# Designing a minibinder against a thioesterase domain-containing protein

Target sequence: MPDPSDAGPGAGDSDRRPAPSSGEADRTAVVERLYGEVPFHRRHDLEVLAVTPERASVKLPFDPGLVGNPDLGSVHGGVVSALVDLAGAAVFVGGREAFTPTIDLRVNYLEAAGREPLYATATVDRRGADIGVASVEVESGDAVCATGTGVYKLTDD

Starting binder: SLFARAQELYREASKDGDPKEAARLVFKLLLDELKDKYAENPDDPQAKRNIRSDVRHLIVFHKMYIGDDPDDQYLLDDARDFLKEIN

Predicted starting complex, target first:
Amino acid sequence: MPDPSDAGPGAGDSDRRPAPSSGEADRTAVVERLYGEVPFHRRHDLEVLAVTPERASVKLPFDPGLVGNPDLGSVHGGVVSALVDLAGAAVFVGGREAFTPTIDLRVNYLEAAGREPLYATATVDRRGADIGVASVEVESGDAVCATGTGVYKLTDD
Amino acid sequence: SLFARAQELYREASKDGDPKEAARLVFKLLLDELKDKYAENPDDPQAKRNIRSDVRHLIVFHKMYIGDDPDDQYLLDDARDFLKEIN
């Protein structure tokens, strides 16, 4: 079936359809605001890059205080876990405009995270009435150093 | 930042077309610009660090807006090959 819904002949400057990511701007701003209130996020200069209904991405700059293995200089596994947790939550926080308590978290530590910024991208696996599930990939340098799954409560009660 | 610039270009390009195709075009455009920038100063360590950081932001942009369709993997491969070249 052809797609007849695109901008027609009247697609001049005044006939602008919302950008496909228009809800993204609102959700990113919500998460930036709420995550900016969290002392842990402020202390580590956490950056929210983008939040859409389906995905979220964040960046954690490197700081020597994140080191867990002093001989290797690699980032502490607990920091990687925290990043998986907060990245997975972001996709639901954006839609709820409220924090979403973590019910469960699983992290697979695949490679040591070097002395570089960490980038985490979360994708919604399931958005139920009470429970949200997201998968997260964490990148260090040019490799995925960790993967994980977060389960979040989507209700206030 | 390069990520914010990519988002602005993506938003603009998406007004009149398929959002995923817009994201592909933005990715290709910015990766080509970074390759040109590298070619201007291929031995400058600071320029290499800055470009490496920008390529990582493009990889995140791909994950966010292009996704994991196997037909799009070649774009990620191109960026990752370039990252290896500038190490």

All structures and binding outcomes here come from prediction rather than measurement.

## Contacts along binder helices 1, 3 and 4

Candidate 1. Binder F3 rests against target L49 and A50, while I59 grazes target E139. What do F3S and I59L do together (F3->S, I59->L)?

Result: The modelled interface deteriorates, so the starting design remains the template, the best design so far. S3 touches only L49, and binder R80 loses its salt bridge to E139. Either mutation could be responsible.

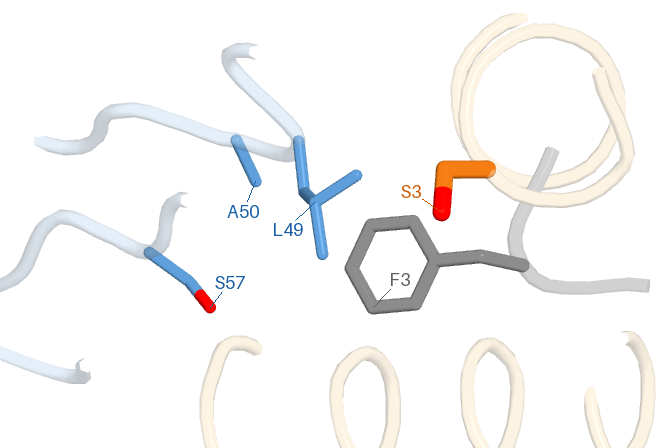
F3->S beside target L49, A50 and S57, with the old side chain gray, the new one orange and target residues blue. These views use one predicted model apiece and draw its polar contacts as dashes; a bond that most other predictions lack is treated as absent in the text.

Candidate 2. Binder K63 touches target T121 and forms salt bridges with target E137 and E139; R11 has no steady partner. How do R11->Y and K63->E fare?

Result: A much weaker binder is expected, and no reliable pose emerges. E63 probably repels the two target glutamates.

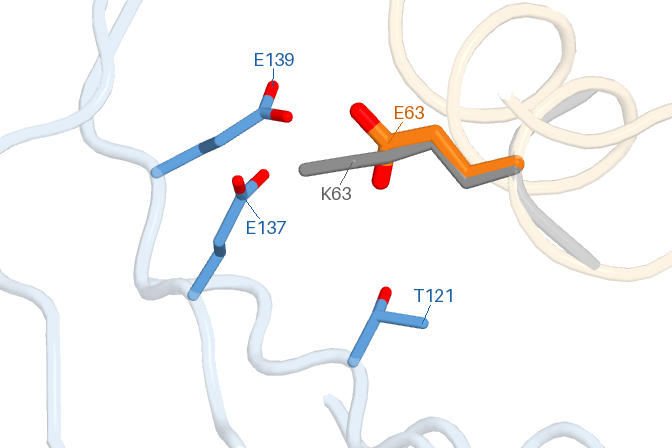
K63->E, overlaid on the template's pose, near target T121, E137 and E139.

Candidate 3. Binder D68 lacks a steady contact, and K84 brushes target D142. What follows from D68->N and K84->R?

Result: The modelled interface improves, and both mutations enter the template. The pose shifts, N68 grazes target R55, and R84 lies against D142 in a salt bridge. That pairing is the likelier contributor.

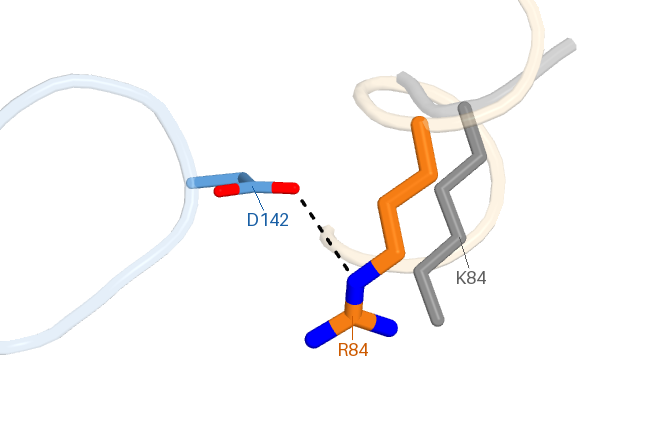
K84->R beside target D142.

Candidate 4. Binder H57 touches target L49 and Y119, V60 also meets Y119, and I66 has no steady partner. What about H57->D, V60->A and I66->V?

Result: This candidate is expected to be a stronger binder and becomes the template. In a shifted pose, D57 forms a salt bridge with target K59 and a hydrogen bond with Y119, while A60 still touches Y119. The new polar bonds plausibly help, though no mutation is tested alone.

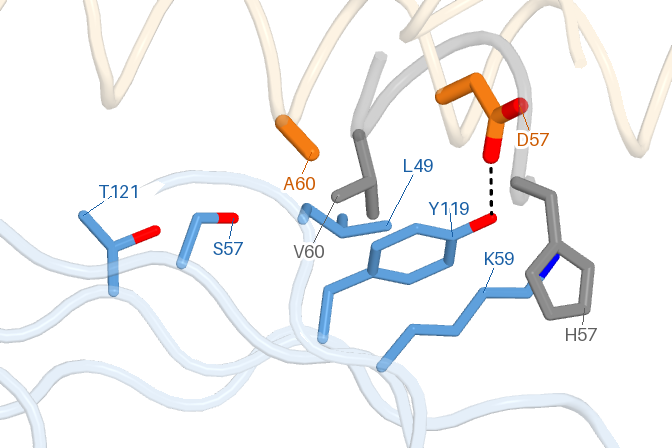
V60->A and H57->D near target L49, K59 and Y119.

## Around target E139 and D142

Candidate 5. Binder R80 pairs with target E139 and hydrogen-bonds to the backbone of target D142. D57 engages target K59 and Y119, and S14 has no steady contact. What do S14->I, D57->S and R80->A bring?

Result: The modelled interface deteriorates sharply, and the pose moves. S57 keeps the Y119 hydrogen bond and A80 touches D142, but both positions lose their salt bridges, a likely cause.

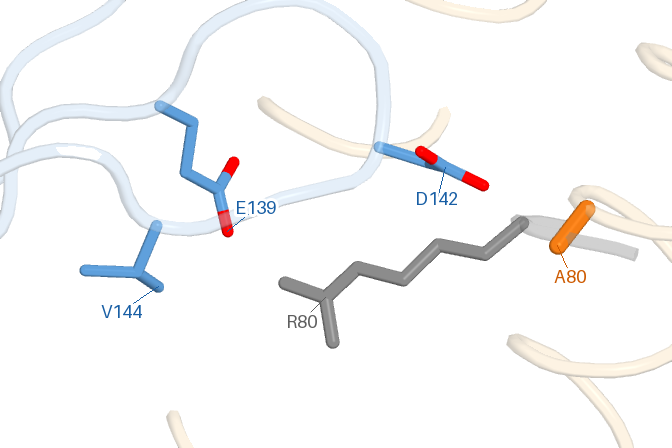
R80->A near target E139, D142 and V144.

Candidate 6. Binder R56 lies against target E116, Y119 and G141, R80 holds target E139 and D142, and D16 lacks a partner. How do D16->E, R56->E and R80->F perform?

Result: Expected binding is far weaker. E56 brings a negative charge close to E116, and F80 touches D142 without arginine's polar bonds. Repulsion and lost pairing may both contribute.

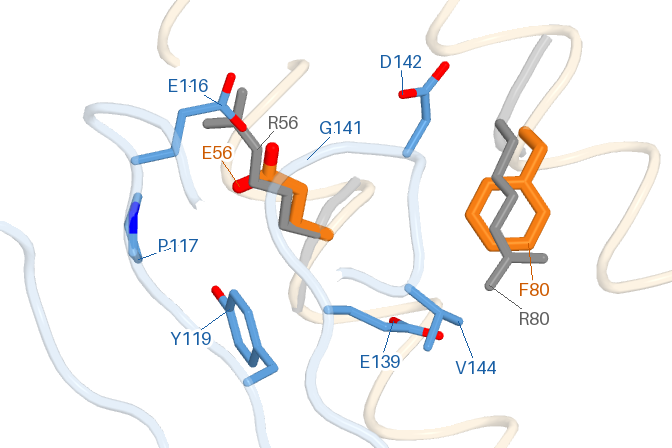
R56->E and R80->F near target E116, Y119, E139 and D142.

Candidate 7. Binder K15 makes no steady contact, N68 skims target R55, and R80 bonds to target E139 and D142. What happens with K15->N, N68->D and R80->M?

Result: The modelled interface deteriorates greatly. D68 still skims R55, and M80 keeps only the packing against D142. Three different replacements now suggest that packing cannot substitute for R80's polar bonds, although each comes with other mutations.

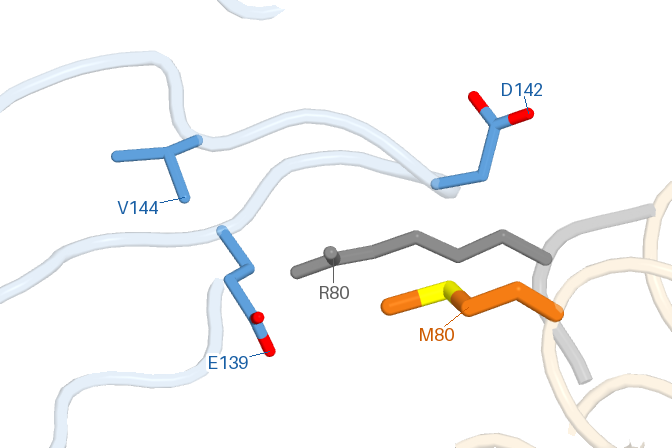
R80->M near target E139, D142 and V144.

Candidate 8. Binder F3 covers target L49 and A50, while R80 and R84 pair with target E139 and D142, respectively. What comes of F3->M, R80->Q and R84->L?

Result: A far weaker binder is expected. The pose shifts, M3 touches only L49, Q80 merely rests on D142, and L84 has no steady partner. Removing two positive charges from this acidic patch probably matters.

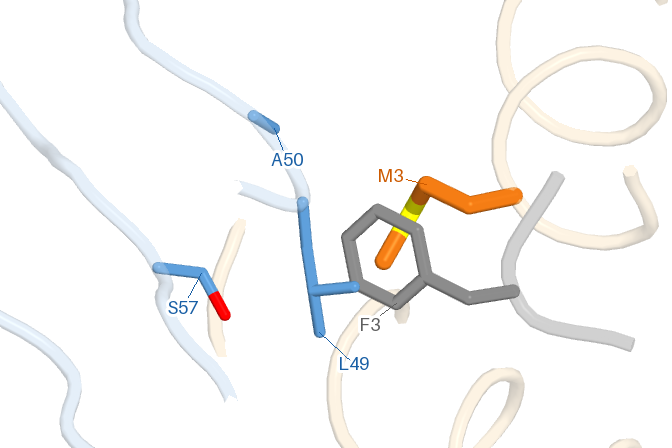
F3->M beside target L49, A50 and S57.

## The target strands around R55 and E137

Candidate 9. Binder M64 nestles among target A50, V51, T52, R55, A56 and S57. L83 touches target D142, and K15 lacks a partner. What do K15->D, M64->K and L83->S do?

Result: The candidate is expected to be a much weaker binder and cannot be placed with confidence. A plausible reason is the cost of burying lysine's charge near R55.

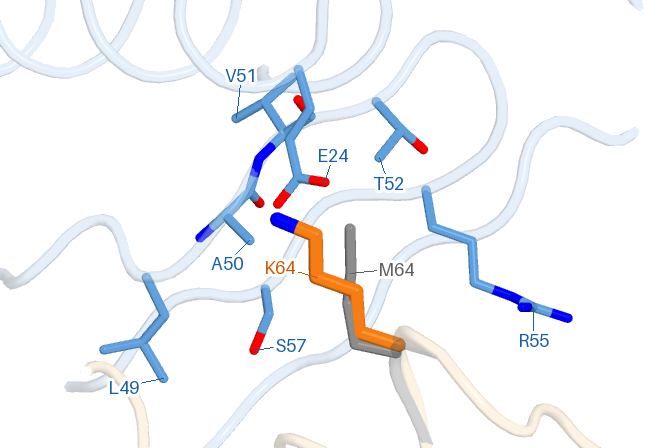
M64->K, overlaid on the template's pose, near target A50, T52 and R55.

Candidate 10. Binder K63 touches target T121 and pairs with target E137 and E139. S53 grazes target K59 and Y119, and D16 has no steady contact. How do D16->S, S53->D and K63->L compare?

Result: The modelled interface is about as good as before, and the template stays. L63 rests on T121 and E139, D53 grazes Y119, and binder N68 gains a hydrogen bond to E137. K63's salt bridges appear dispensable here, which supports repulsion as the problem in candidate 2.

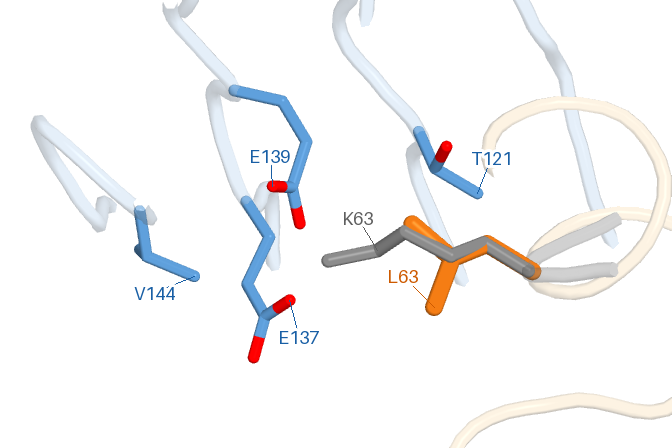
K63->L beside target T121, E137 and E139.

Candidate 11. Binder M64 fills the patch around target A50 and R55, and R84 pairs with target D142. What follows from M64->S and R84->Q?

Result: A weaker binder is expected. S64 keeps the backbone hydrogen bond to R55 and adds a hydrogen bond to target S57, while Q84 loses steady contact. The new bond seemingly cannot repay the lost packing and salt bridge.

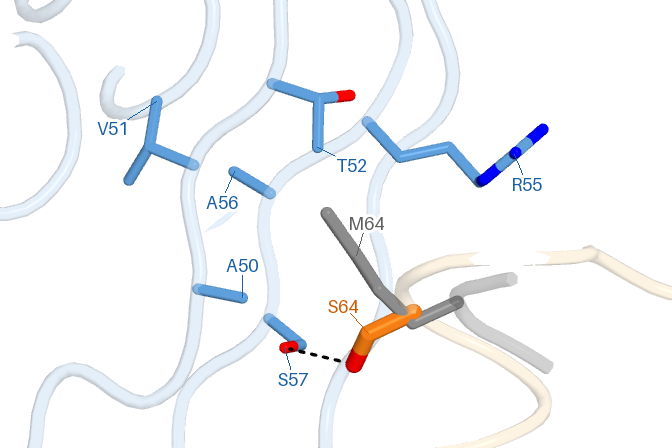
M64->S near target A50, R55 and S57.

Candidate 12. Binder loop residues G67 and N68 lightly touch target R55, while D16 lacks a partner. What about D16->L, G67->E and N68->W?

Result: The modelled interface deteriorates. W68 lies against R55 and E67 grazes target R17 and R55, but binder Q7 loses its hydrogen bond to target E24. Replacing glycine may strain the loop; the contacts give no clear explanation.

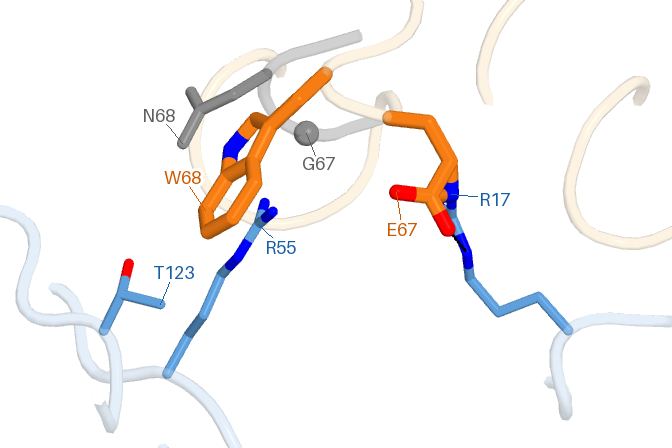
G67->E and N68->W near target R17, R55 and T123, with the template overlaid on the new pose.

Candidate 13. Binder S53 skims target K59 and Y119, D57 bonds to both, and M64 occupies the patch by target R55. How do S53->G, D57->Y and M64->K fare?

Result: Binding is expected to be far weaker, with no dependable pose. Lysine at binder position 64 is again a suspect, though losing D57's charge could also contribute.

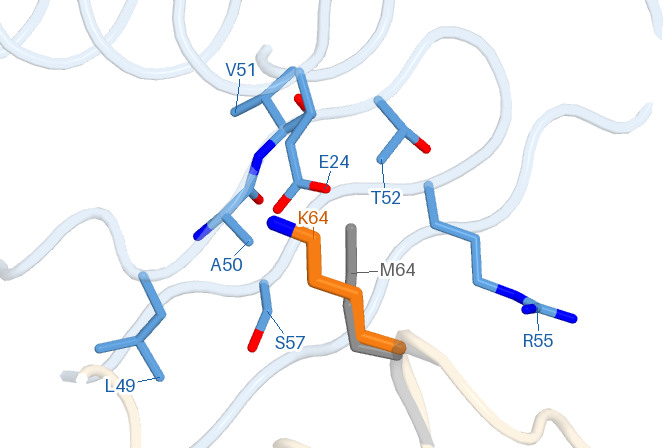
M64->K, superimposed on the template's pose, beside target A50, R55 and S57.

Candidate 14. Binder F3 touches target L49 and A50, Q7 hydrogen-bonds to target E24 and the L49 backbone, and M64 sits by target R55. What do F3->Y, Q7->R and M64->Y bring?

Result: The modelled interface deteriorates severely. In a shifted pose, R7 pairs with target E32, Y3 loses A50, and Y64 reaches E24 but loses target V51, A56 and S57. A rigid ring may fit this patch poorly.

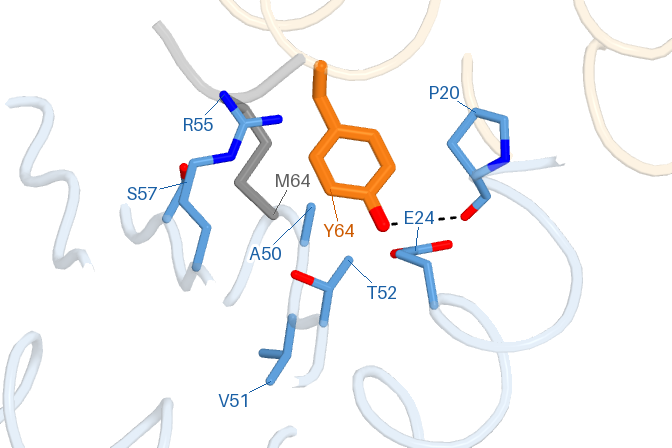
M64->Y near target E24, A50, T52 and R55.

## Along binder helix 3

Candidate 15. Binder R56 stretches across target E116, Y119 and G141, while P19 has no steady contact. What happens with P19->N and R56->I?

Result: A much weaker binder is expected. I56 touches only Y119, suggesting that a short, branched side chain cannot span this surface. Losing the proline might also affect binder helix 2.

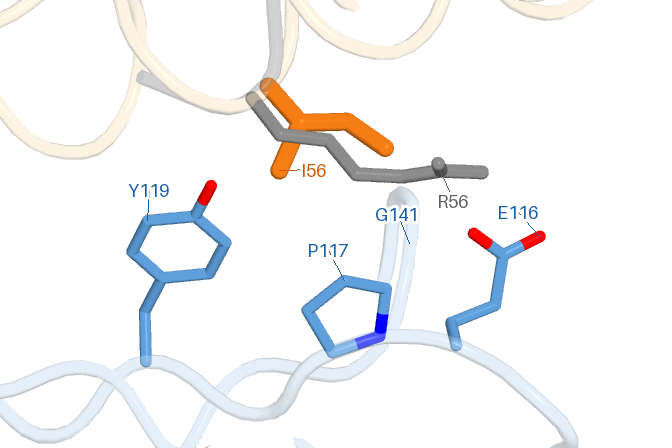
R56->I beside target E116, Y119 and G141.

Candidate 16. Binder S53 brushes target K59 and Y119, R56 spans target E116, Y119 and G141, and H62 lacks a partner. What comes of S53->E, R56->M and H62->L?

Result: The modelled interface improves, and all three mutations join the template. M56 keeps all three packing partners, E53 forms a salt bridge with K59, and binder R52 gains one with E116. Reach seems more important than charge at position 56, and the added bridges may explain the gain.

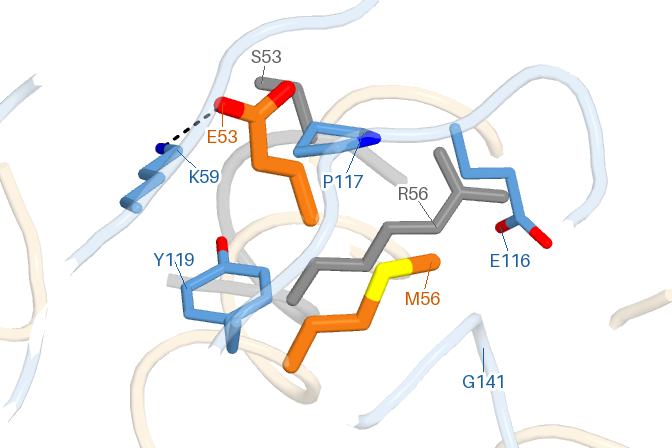
R56->M and S53->E near target K59, E116, Y119 and G141.

Candidate 17. Binder Y10 has no steady partner, and M64 lies across target A50 to T52 and R55 to S57. How do Y10->R and M64->L perform?

Result: Expected binding is essentially unchanged, so the template stays. R10 pairs with target E24, while L64 keeps target T52, R55, A56 and the backbone hydrogen bond. Leucine may be adequate, or the new bridge may offset its reduced packing.

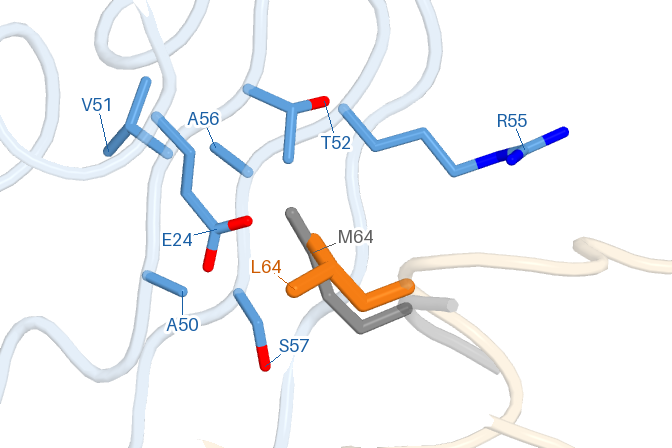
M64->L near target E24, T52, R55 and A56.

Candidate 18. Binder M64 covers that same patch, and L83 rests on target G141 and D142. What do M64->L and L83->I do?

Result: The modelled interface holds roughly level, and neither mutation is kept. I83 preserves both contacts, and L64 sits as in candidate 17. Leucine therefore seems tolerated even without R10.

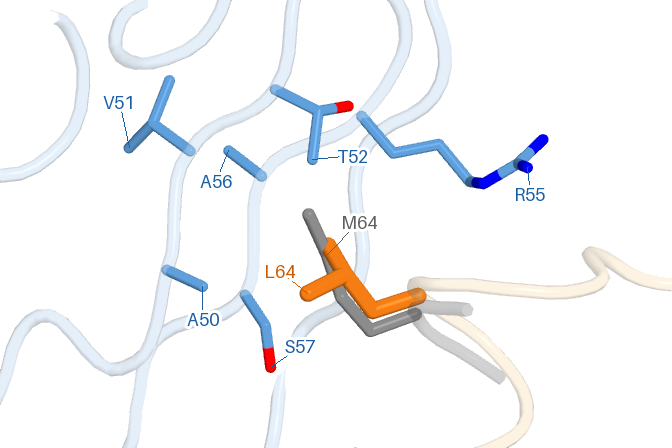
M64->L beside target T52, R55 and A56.

## What this target wants from a binder

The best design is candidate 16, which is expected to be a much stronger binder than the start and has a confidently predicted interface. It carries S53->E, R56->M, H57->D, V60->A, H62->L, I66->V, D68->N and K84->R.

Final binder: SLFARAQELYREASKDGDPKEAARLVFKLLLDELKDKYAENPDDPQAKRNIREDVMDLIAFLKMYVGNDPDDQYLLDDARDFLREIN

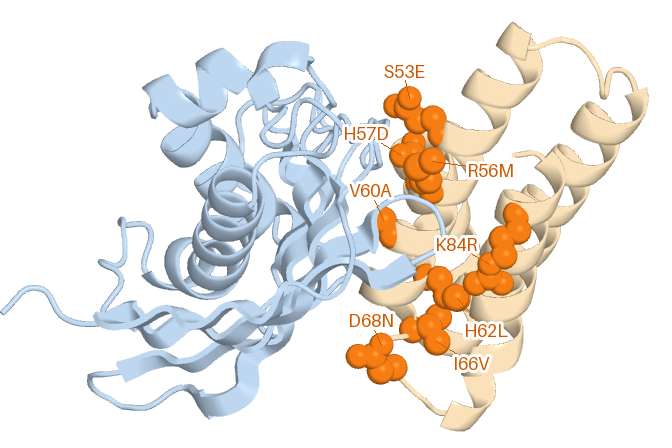
The final complex, with the target pale blue, the binder pale orange and side chains that differ from the start as orange spheres.

On binder helix 3, the predictions favor methionine or leucine at 64 and a long, flexible side chain at 56 to span target E116, Y119 and G141. They also favor acidic residues at binder positions 53 and 57, facing target K59. On helix 4, arginines at 80 and 84 suit target E139 and D142, with leucine or isoleucine at 83. On helix 1, F3 covers target L49 and A50 more fully than its replacements.

The predictions disfavor negative charge at binder positions 56 and 63, isoleucine at 56, lysine, serine or tyrosine at 64, and loss of R80. Because every candidate combines mutations, these preferences remain inferences.